Designing a minibinder against pyruvate synthase

The target is pyruvate synthase, possibly a single domain of it, from Candidatus Woesearchaeota archaeon.

Target sequence: MFKLIVKGLGGQGAKTAIEILAVAANYEDKYFLAYPEFGPERTGTPISAFFKMDDSLIRDRSPIKMADCILVLSERIERIDSELKKGGVLILNSKKKHEKYFSVDADKISLENGSNKNNMFMLGILINKTKILKKESLVKAIKEKTKPEFLNLNLKCFEAGYKYEESN

Starting binder, the first reference: HLLERFYKLAEKLKKNGVKNPEEAYQKFLKLLSEVEDSEEWKKVNKRFQRVFFRVMNEFDEEEEEEEEEEQ

In silico complex, binder last:
Amino acid sequence: MFKLIVKGLGGQGAKTAIEILAVAANYEDKYFLAYPEFGPERTGTPISAFFKMDDSLIRDRSPIKMADCILVLSERIERIDSELKKGGVLILNSKKKHEKYFSVDADKISLENGSNKNNMFMLGILINKTKILKKESLVKAIKEKTKPEFLNLNLKCFEAGYKYEESN
Amino acid sequence: HLLERFYKLAEKLKKNGVKNPEEAYQKFLKLLSEVEDSEEWKKVNKRFQRVFFRVMNEFDEEEEEEEEEEQ
């Protein structure tokens, strides 16, 4: 079973990211559960979104306490690794280099690609690093869930994240 | 039969909006736990997830509009 938490501020598209993952998982005939943190989402407040995926039926309905991966859309969120399993992967939007986390200035790169949201870029990073789903399935999911006027932008940002190589 | 129960839950969620989405999600998980067939499990989960995310997205859009008006 693969367990993912997406942490973001309200309006950054954490819910959209797991929705796209759910659609992609369905294209690959995977078993998945996807749900946001319950309660009102307010712009600028911390929120979480949850994703579970497996090759067999998912019977574990408990909260994610030992995530394989945490995707963090804002460095302003505190205590970002409390649910990370030992040896798990944390992907962080940050200008700073971190010893424990894979960090990238996702806001800068997303803006360079024309987006004021980093969620599609960060999703691309996630898929390349974890390989939990095929790139082609993500492209299909983005095409299904994106409004026509934003489709090329979202695909561009996703591709930039998928191809991103950390500079040495 | 089981699909009909999930369909009715999905329509209830859409009609009621996001008033009690956590309870609705827990009821969905309980219903899903009764499904033993793998293809039925995927079909039911897919239908529920579409409706659930649509309802949650509509709620988020309303909250953003209210905050903008207050600011």
């Amino acid at each position: 079973m693969f367990k993912l938490i997406v942490k973001g501020l309200g309006g950054q598209g954490a819910k959209t990211a797991i929705e796209i993952l759910a659609v992609a998982a369905n294209y690959e005939d995977k078993y998945f559960l996807a749900y946001p943190e319950f309660g009102p989402e307010r712009t600028g407040t911390p929120i979480s979104a949850f994703f579970k995926m497996d090759d067999s039926l998912i019977r574990d309905r408990s909260p994610i306490k030992m995530a394989d991966c945490i995707l963090v859309l804002s460095e302003r969120i505190e205590r970002i690794d409390s649910e990370l399993k030992k040896g798990g992967v944390l992907i962080l939007n940050s200008k700073k280099k971190h010893e424990k986390y894979f960090s990238v200035d996702a806001d800068k790169i997303s803006l360079e690609n024309g987006s004021n949201k980093n969620n599609m870029f960060m999703l691309g990073i996630l898929i390349n690093k974890t390989k939990i789903l095929k790139k082609e399935s993500l492209v299909k999911a983005i095409k299904e869930k994106t409004k026509p006027e934003f489709l090329n932008l979202n695909l561009k940002c996703f591709e930039a994240g998928y191809k991103y190589e950390e500079s040495n | 039969h089981l699909l009909e129960r999930f369909y009715k839950l999905a329509e209830k969620l859409k009609k009621n909006g996001v008033k009690n989405p956590e309870e609705a999600y827990q009821k969905f998980l309980k219903l899903l736990s009764e499904v033993e067939d793998s293809e039925e499990w995927k079909k039911v989960n897919k239908r529920f997830q579409r409706v659930f995310f649509r309802v949650m997205n509509e709620f988020d859009e309303e909250e953003e509009e209210e905050e903008e008006e207050e600011q």

All structures and binding outcomes here are predictions from a model; none has been measured.

Trial 1. What do the replacements Q49T, F52M and E67R do in the binder's third helix? Result: Predicted affinity rises, and this design becomes the reference. T49 stays against target F32 but gives up glutamine's hydrogen bond to the backbone of target A34. Flexible M52 keeps phenylalanine's contacts with target P36 and F38 and adds Y35, while R67 loses the hydrogen bond to target T43. Binder R50 also gains a salt bridge to target E144. Better nonpolar fit may outweigh the lost bonds, though no single replacement can be credited.

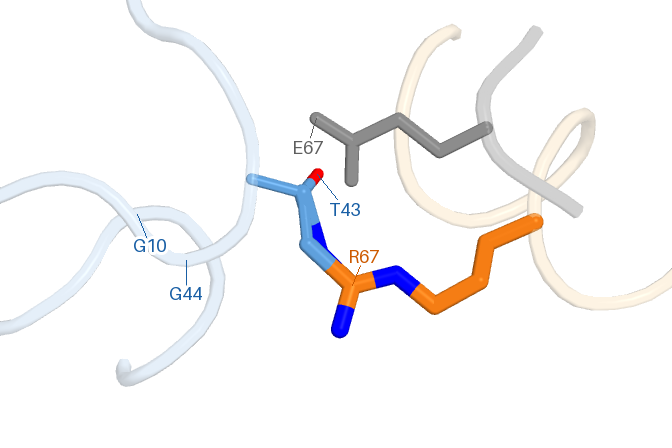
E67R near target G10, T43 and G44, with the old binder laid onto the new pose; old side chains are gray, new ones orange and target residues blue. In every panel, a dashed line is a polar contact in that particular model; the text goes by what most predictions agree on, which may be fewer bonds.

Trial 2. What follows from K30D in the second helix and K46Y in the third? Result: The design is a better predicted binder, and both replacements carry forward. Binder K30 had no lasting partner, whereas D30 forms a salt bridge with target R61, which now also hydrogen-bonds to binder Q26. Lysine at 46 lay against target N26 alone; tyrosine's broad ring covers V23 and F32 too. Either the charge pairing or the added coverage could explain the gain.

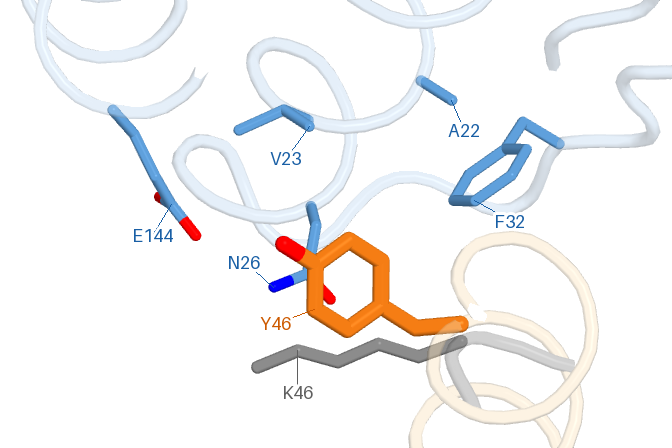
K46Y beside target A22, V23, N26, F32 and E144.

Trial 3. How does the third helix take K42F and F53M? Result: Computed binding goes down sharply, so the reference stands. F42 rests against target D29, K30 and Y31 but cannot make lysine's salt bridge and backbone hydrogen bond to D29. M53 retains most of the ring's neighbors, trading target A34 for I18, and the binder shifts its pose. The lost polar bonds, the lost rigid ring or both may be responsible.

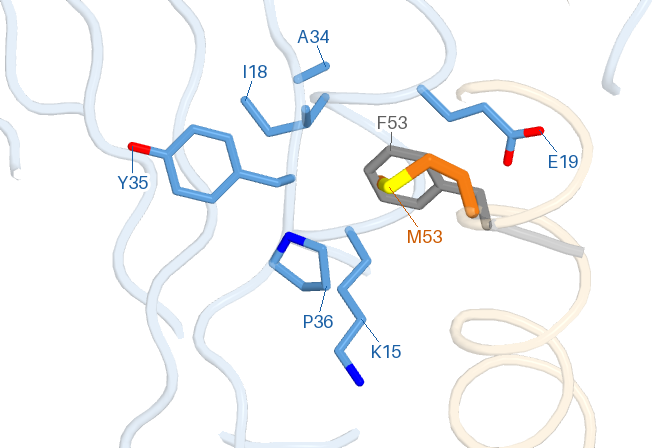
F53M among target K15, I18, E19, A34, Y35 and P36.

Trial 4. What if E22D, Q26N and L32V each shorten a side chain in the second helix? Result: The design is far less likely to bind, by the model, and is set aside. In the reference, binder E22 leans on target F38, Q26 hydrogen-bonds to target R61, and L32 grazes target L33. The variant cannot be placed reliably, so its contacts are unknown. All three new residues favor helices less than the old ones, which may contribute.

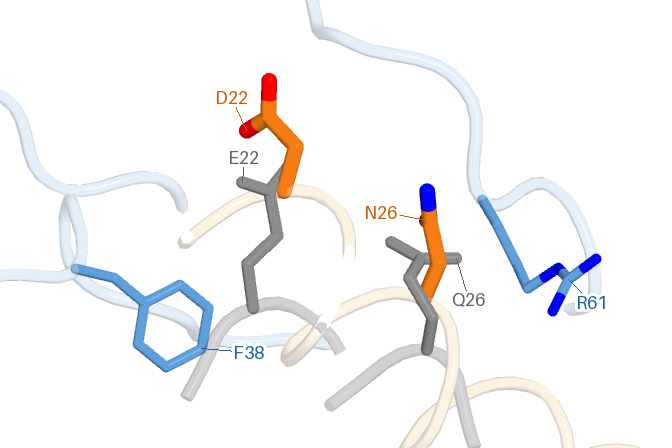
Q26N and E22D with target F38 and R61.

Trial 5. Where do N45Q and F59A, both in the third helix, lead? Result: Predicted affinity falls steeply, and neither is kept. The longer Q45 preserves asparagine's hydrogen bond to the backbone of target F32, adds one to the backbone of K30 and lies against Y31 and F32. Alanine at 59 loses the ring's contact with target P40, and binder Q26 lets go of target R61. Extra hydrogen bonds at one spot evidently do not guarantee a gain overall.

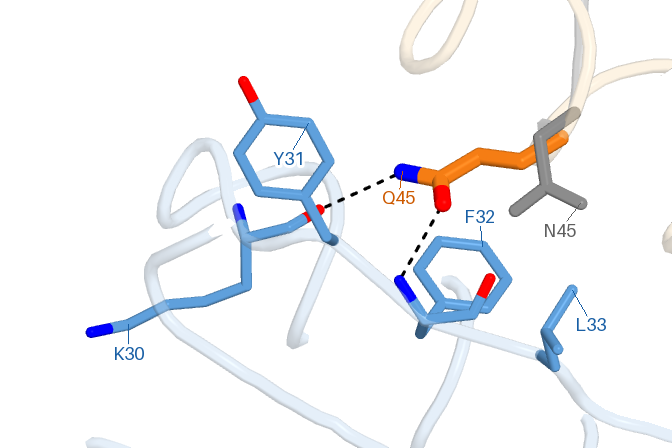
N45Q beside target K30, Y31, F32 and L33.

Trial 6. What comes of P21L in the second helix and S38G in the third? Result: This is expected to be a much stronger binder, and it becomes the reference. L21 meets target F38, as proline did. G38 only brushes target Y31 and L57, where serine brushed Y31, and binder W41 regains a contact with target I58. Leucine may suit the aromatic ring better, or glycine may let the helix settle closer, but these modest changes hardly explain so large a gain.

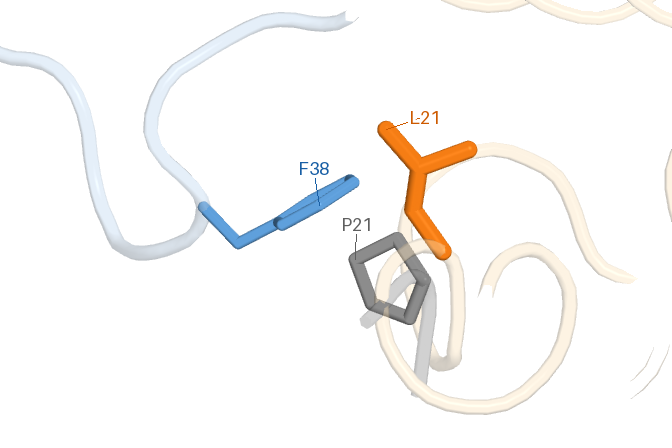
P21L next to target F38.

Trial 7. How do M56H and R67K fare in the third helix? Result: Computed binding goes down, and the reference is unchanged. Histidine exchanges methionine's nonpolar contact with target P36 for contact and a hydrogen bond with target K15. K67 lacks the hydrogen bond that R67 makes to target T43 in the current reference. Uncovering the proline may cost more than the new polar bond repays, although the two replacements cannot be separated.

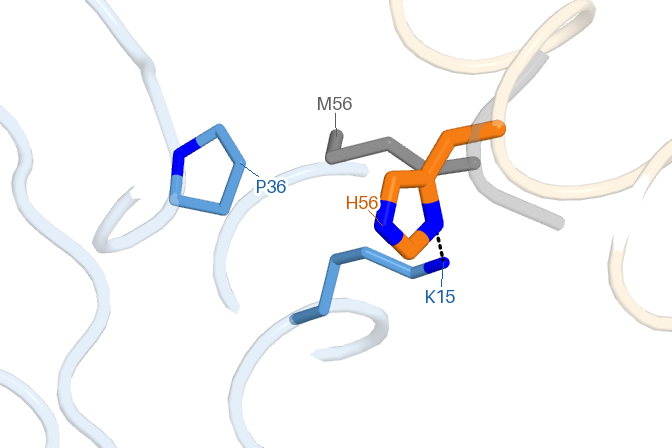
M56H with target K15 and P36.

Trial 8. And what of E40V with M56I in the same helix? Result: Predicted affinity rises, and both join the reference. I56 keeps methionine's contact with target P36 and also lies along target K15, whose side chain has a nonpolar stem. Set beside histidine, this suggests that position 56 prefers a hydrophobic residue that stays on P36. Neither glutamate nor valine at 40 holds a target contact, but an indirect contribution remains possible.

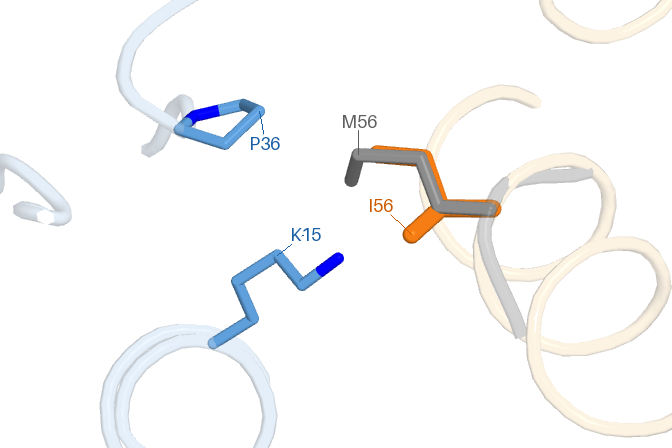
M56I with target K15 and P36.

Trial 9. What happens with Q26N and S33D in the second helix and N57R in the third? Result: Computed binding stays about level, so the reference remains. N26 keeps only the backbone hydrogen bond to target R61. D33 retains serine's backbone bond to target R59 and adds a salt bridge to R61. R57 turns a hydrogen bond with target E19 into a salt bridge, but brings positive charge near target K145. Gains and losses may cancel. Since Q26N is tolerated here, it probably does not explain trial 4 alone.

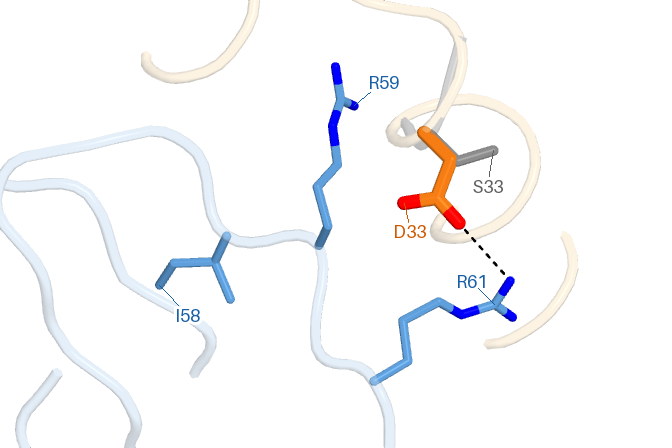
S33D near target I58, R59 and R61.

Trial 10. What does S33D do when paired with R67E, near the binder's C-terminus? Result: Predicted affinity is essentially unchanged, and neither is adopted. D33 again pairs with target R61, while arginine and glutamate at 67 both merely skim target T43. The new salt bridge may add little because binder D30 already supplies that arginine with a negative partner.

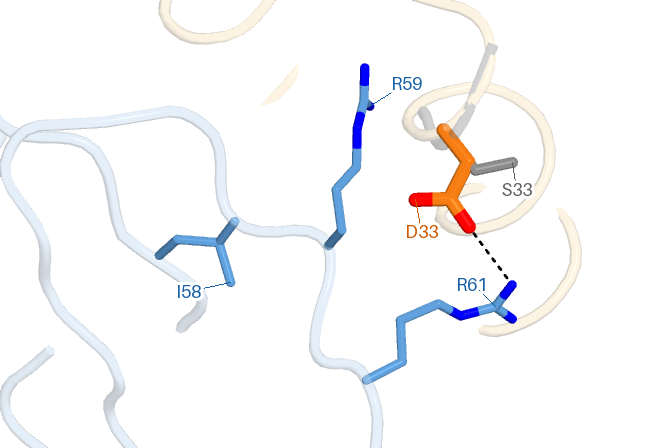
S33D with target I58, R59 and R61.

Trial 11. How about S33D with N20A, in the loop before the second helix? Result: The design is a poorer predicted binder and is dropped. D33 makes the same salt bridge to target R61, and neither residue at 20 engages the target. Because the other S33D designs hold level, suspicion falls on N20A. An asparagine just ahead of a helix often caps it, which alanine's side chain cannot do.

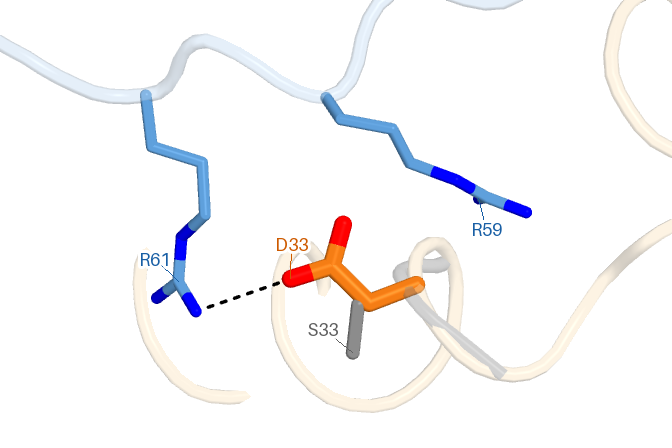
S33D beside target R59 and R61.

Trial 12. What is the effect of L2Y and N16R in the first helix? Result: By the model, this design is less likely to bind, and the reference stays. Neither position has a persistent target contact before or after, so the interface offers no explanation. An effect on the binder's own fold is possible.

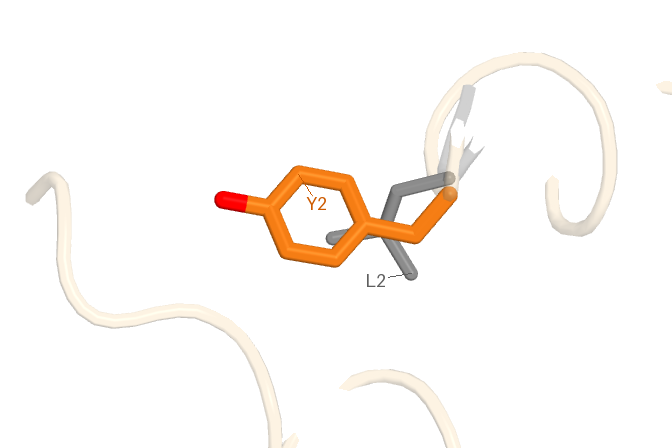
L2Y, with no target residue close enough to be drawn.

Trial 13. What do F53K and E61Q bring to the third helix? Result: Computed binding goes down, and both are left behind. Phenylalanine spans target K15, E19 and A34, whereas lysine touches only E19. Neutral Q61 loses glutamate's salt bridge to target K147, and binder N57 loses its hydrogen bond to target E19. Together with trial 3, this hints that position 53 needs its ring, though neither trial changes it alone.

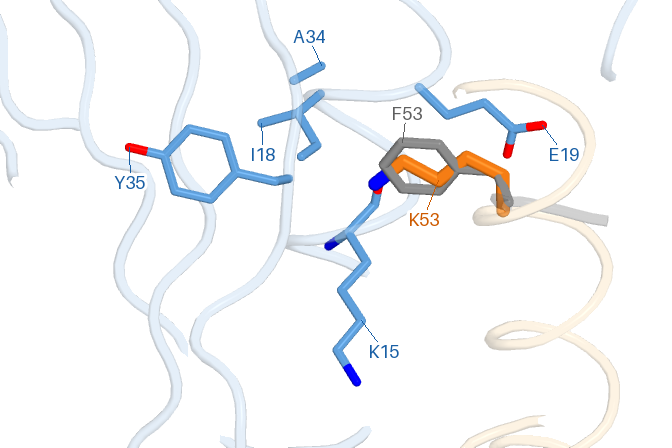
F53K among target K15, I18, E19, A34 and Y35.

Trial 14. What follows from S33A in the second helix and Y46R in the third? Result: The design is expected to bind about as well as the reference, which is retained. A33 keeps the bond to target R59, since that bond uses the backbone. R46 touches target N26 but loses tyrosine's contacts with V23 and F32. Binder R50 moves away from both attractive E144 and repulsive K145 on the target. Tyrosine therefore seems dispensable here, a reason not to credit it alone for trial 2.

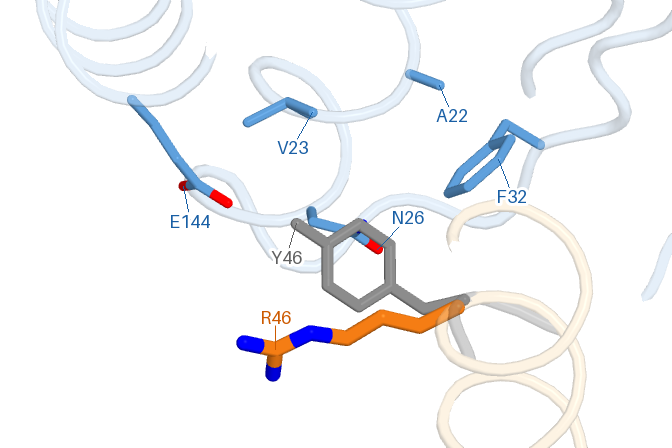
Y46R near target A22, V23, N26, F32 and E144.

Trial 15. How do L21F in the second helix and D60S in the third turn out? Result: Predicted affinity falls, and the reference holds. F21 reaches target P36 as well as F38, but binder L32 and V35 lose their backbone bonds to target R59. S60 gives up aspartate's salt bridge to target K15, while escaping the like charge of target E41. The bulkier ring may displace the helix, or the missing salt bridge may dominate.

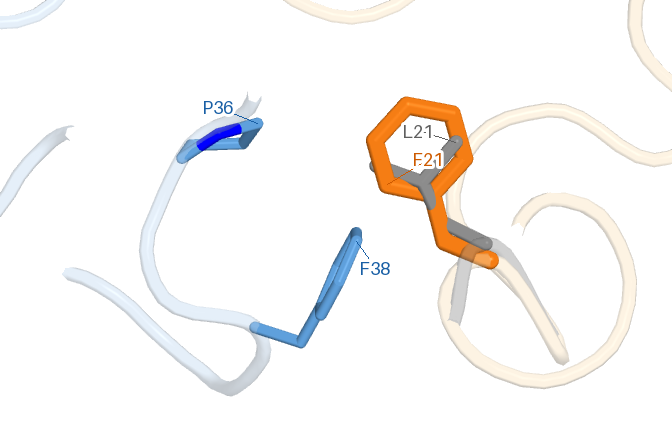
L21F with target P36 and F38.

Trial 16. What about L21I in the second helix with K42Q in the third? Result: Computed binding hardly moves, and neither carries forward. I21 sits against target F38 as leucine does. Q42 stays on target Y31 and trades the salt bridge to target D29 for hydrogen bonds to the backbone of D29 and K30. Compared with phenylalanine in trial 3, this suggests that polar bonding matters more at 42 than charge itself.

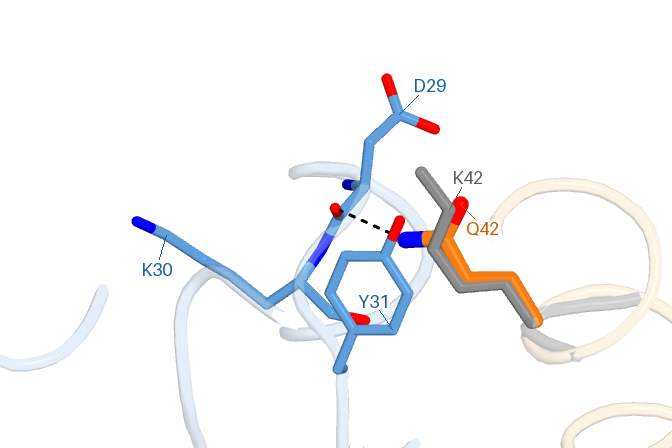
K42Q beside target D29, K30 and Y31.

Trial 17. What do the aromatic replacements R50W and M52Y do in the third helix? Result: The model expects a weaker binder, and both are discarded. W50 lies against target E144 and K145 but forfeits arginine's salt bridge to E144. Y52 contacts target P36 and F38 instead of Y35, and binder L21 loses its hold on F38. The tyrosine may crowd out the leucine, though the lost charge pair could matter too.

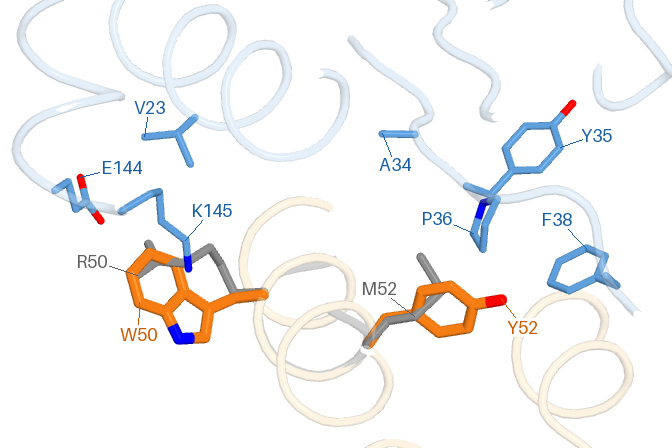
M52Y and R50W with target V23, A34, Y35, P36, F38, E144 and K145.

The best design is the reference from trial 8, carrying P21L, K30D, S38G, E40V, K46Y, Q49T, F52M, M56I and E67R. It is a far better predicted binder than the start, with a confidently modelled interface.

Final sequence: HLLERFYKLAEKLKKNGVKNLEEAYQKFLDLLSEVEDGEVWKKVNYRFTRVMFRVINEFDEEEEEEREEEQ

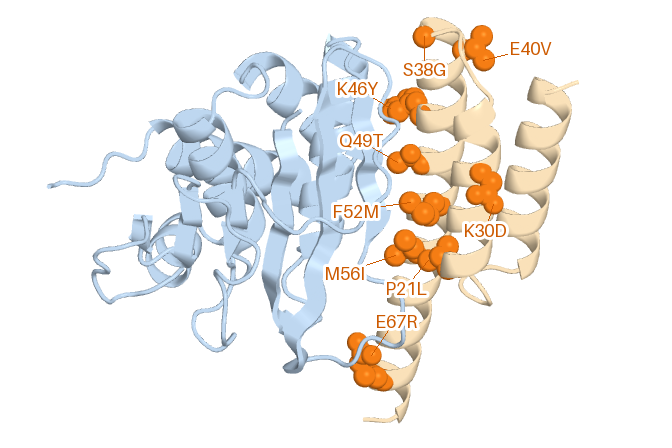
The final complex, with the target pale blue, the binder pale orange and side chains that differ from the start as orange spheres.

What does this target want? With the caution that every trial changes several residues, the predictions favor nonpolar coverage of its stretch from Y31 to F38. The binder supplies an aliphatic residue at 21 and Y25 against target F38, W41 against target Y31, L33, L57 and I58, flexible M52 against target Y35, aromatic F53 against target K15, E19 and A34, and hydrophobic I56 on target P36.

Around this core, the favored design has polar partners: binder Q26 and D30 for target R61, lysine at 42 for target D29 (glutamine also serves), N45 for the backbone of target F32, R50 for target E144, and D60 and E61 for target K15 and K147. Backbone bonds from binder 32, 33 and 35 hold target R59, while the side chains at 33, 46 and 67 appear more forgiving.

The predictions argue against rings at 21, 42, 50 or 52, histidine at 56, removing the rings at 53 or 59, neutralizing 60 or 61, and shortening several second-helix side chains at once. They also caution against assuming that an extra salt bridge helps, or that residues away from the interface are free to change.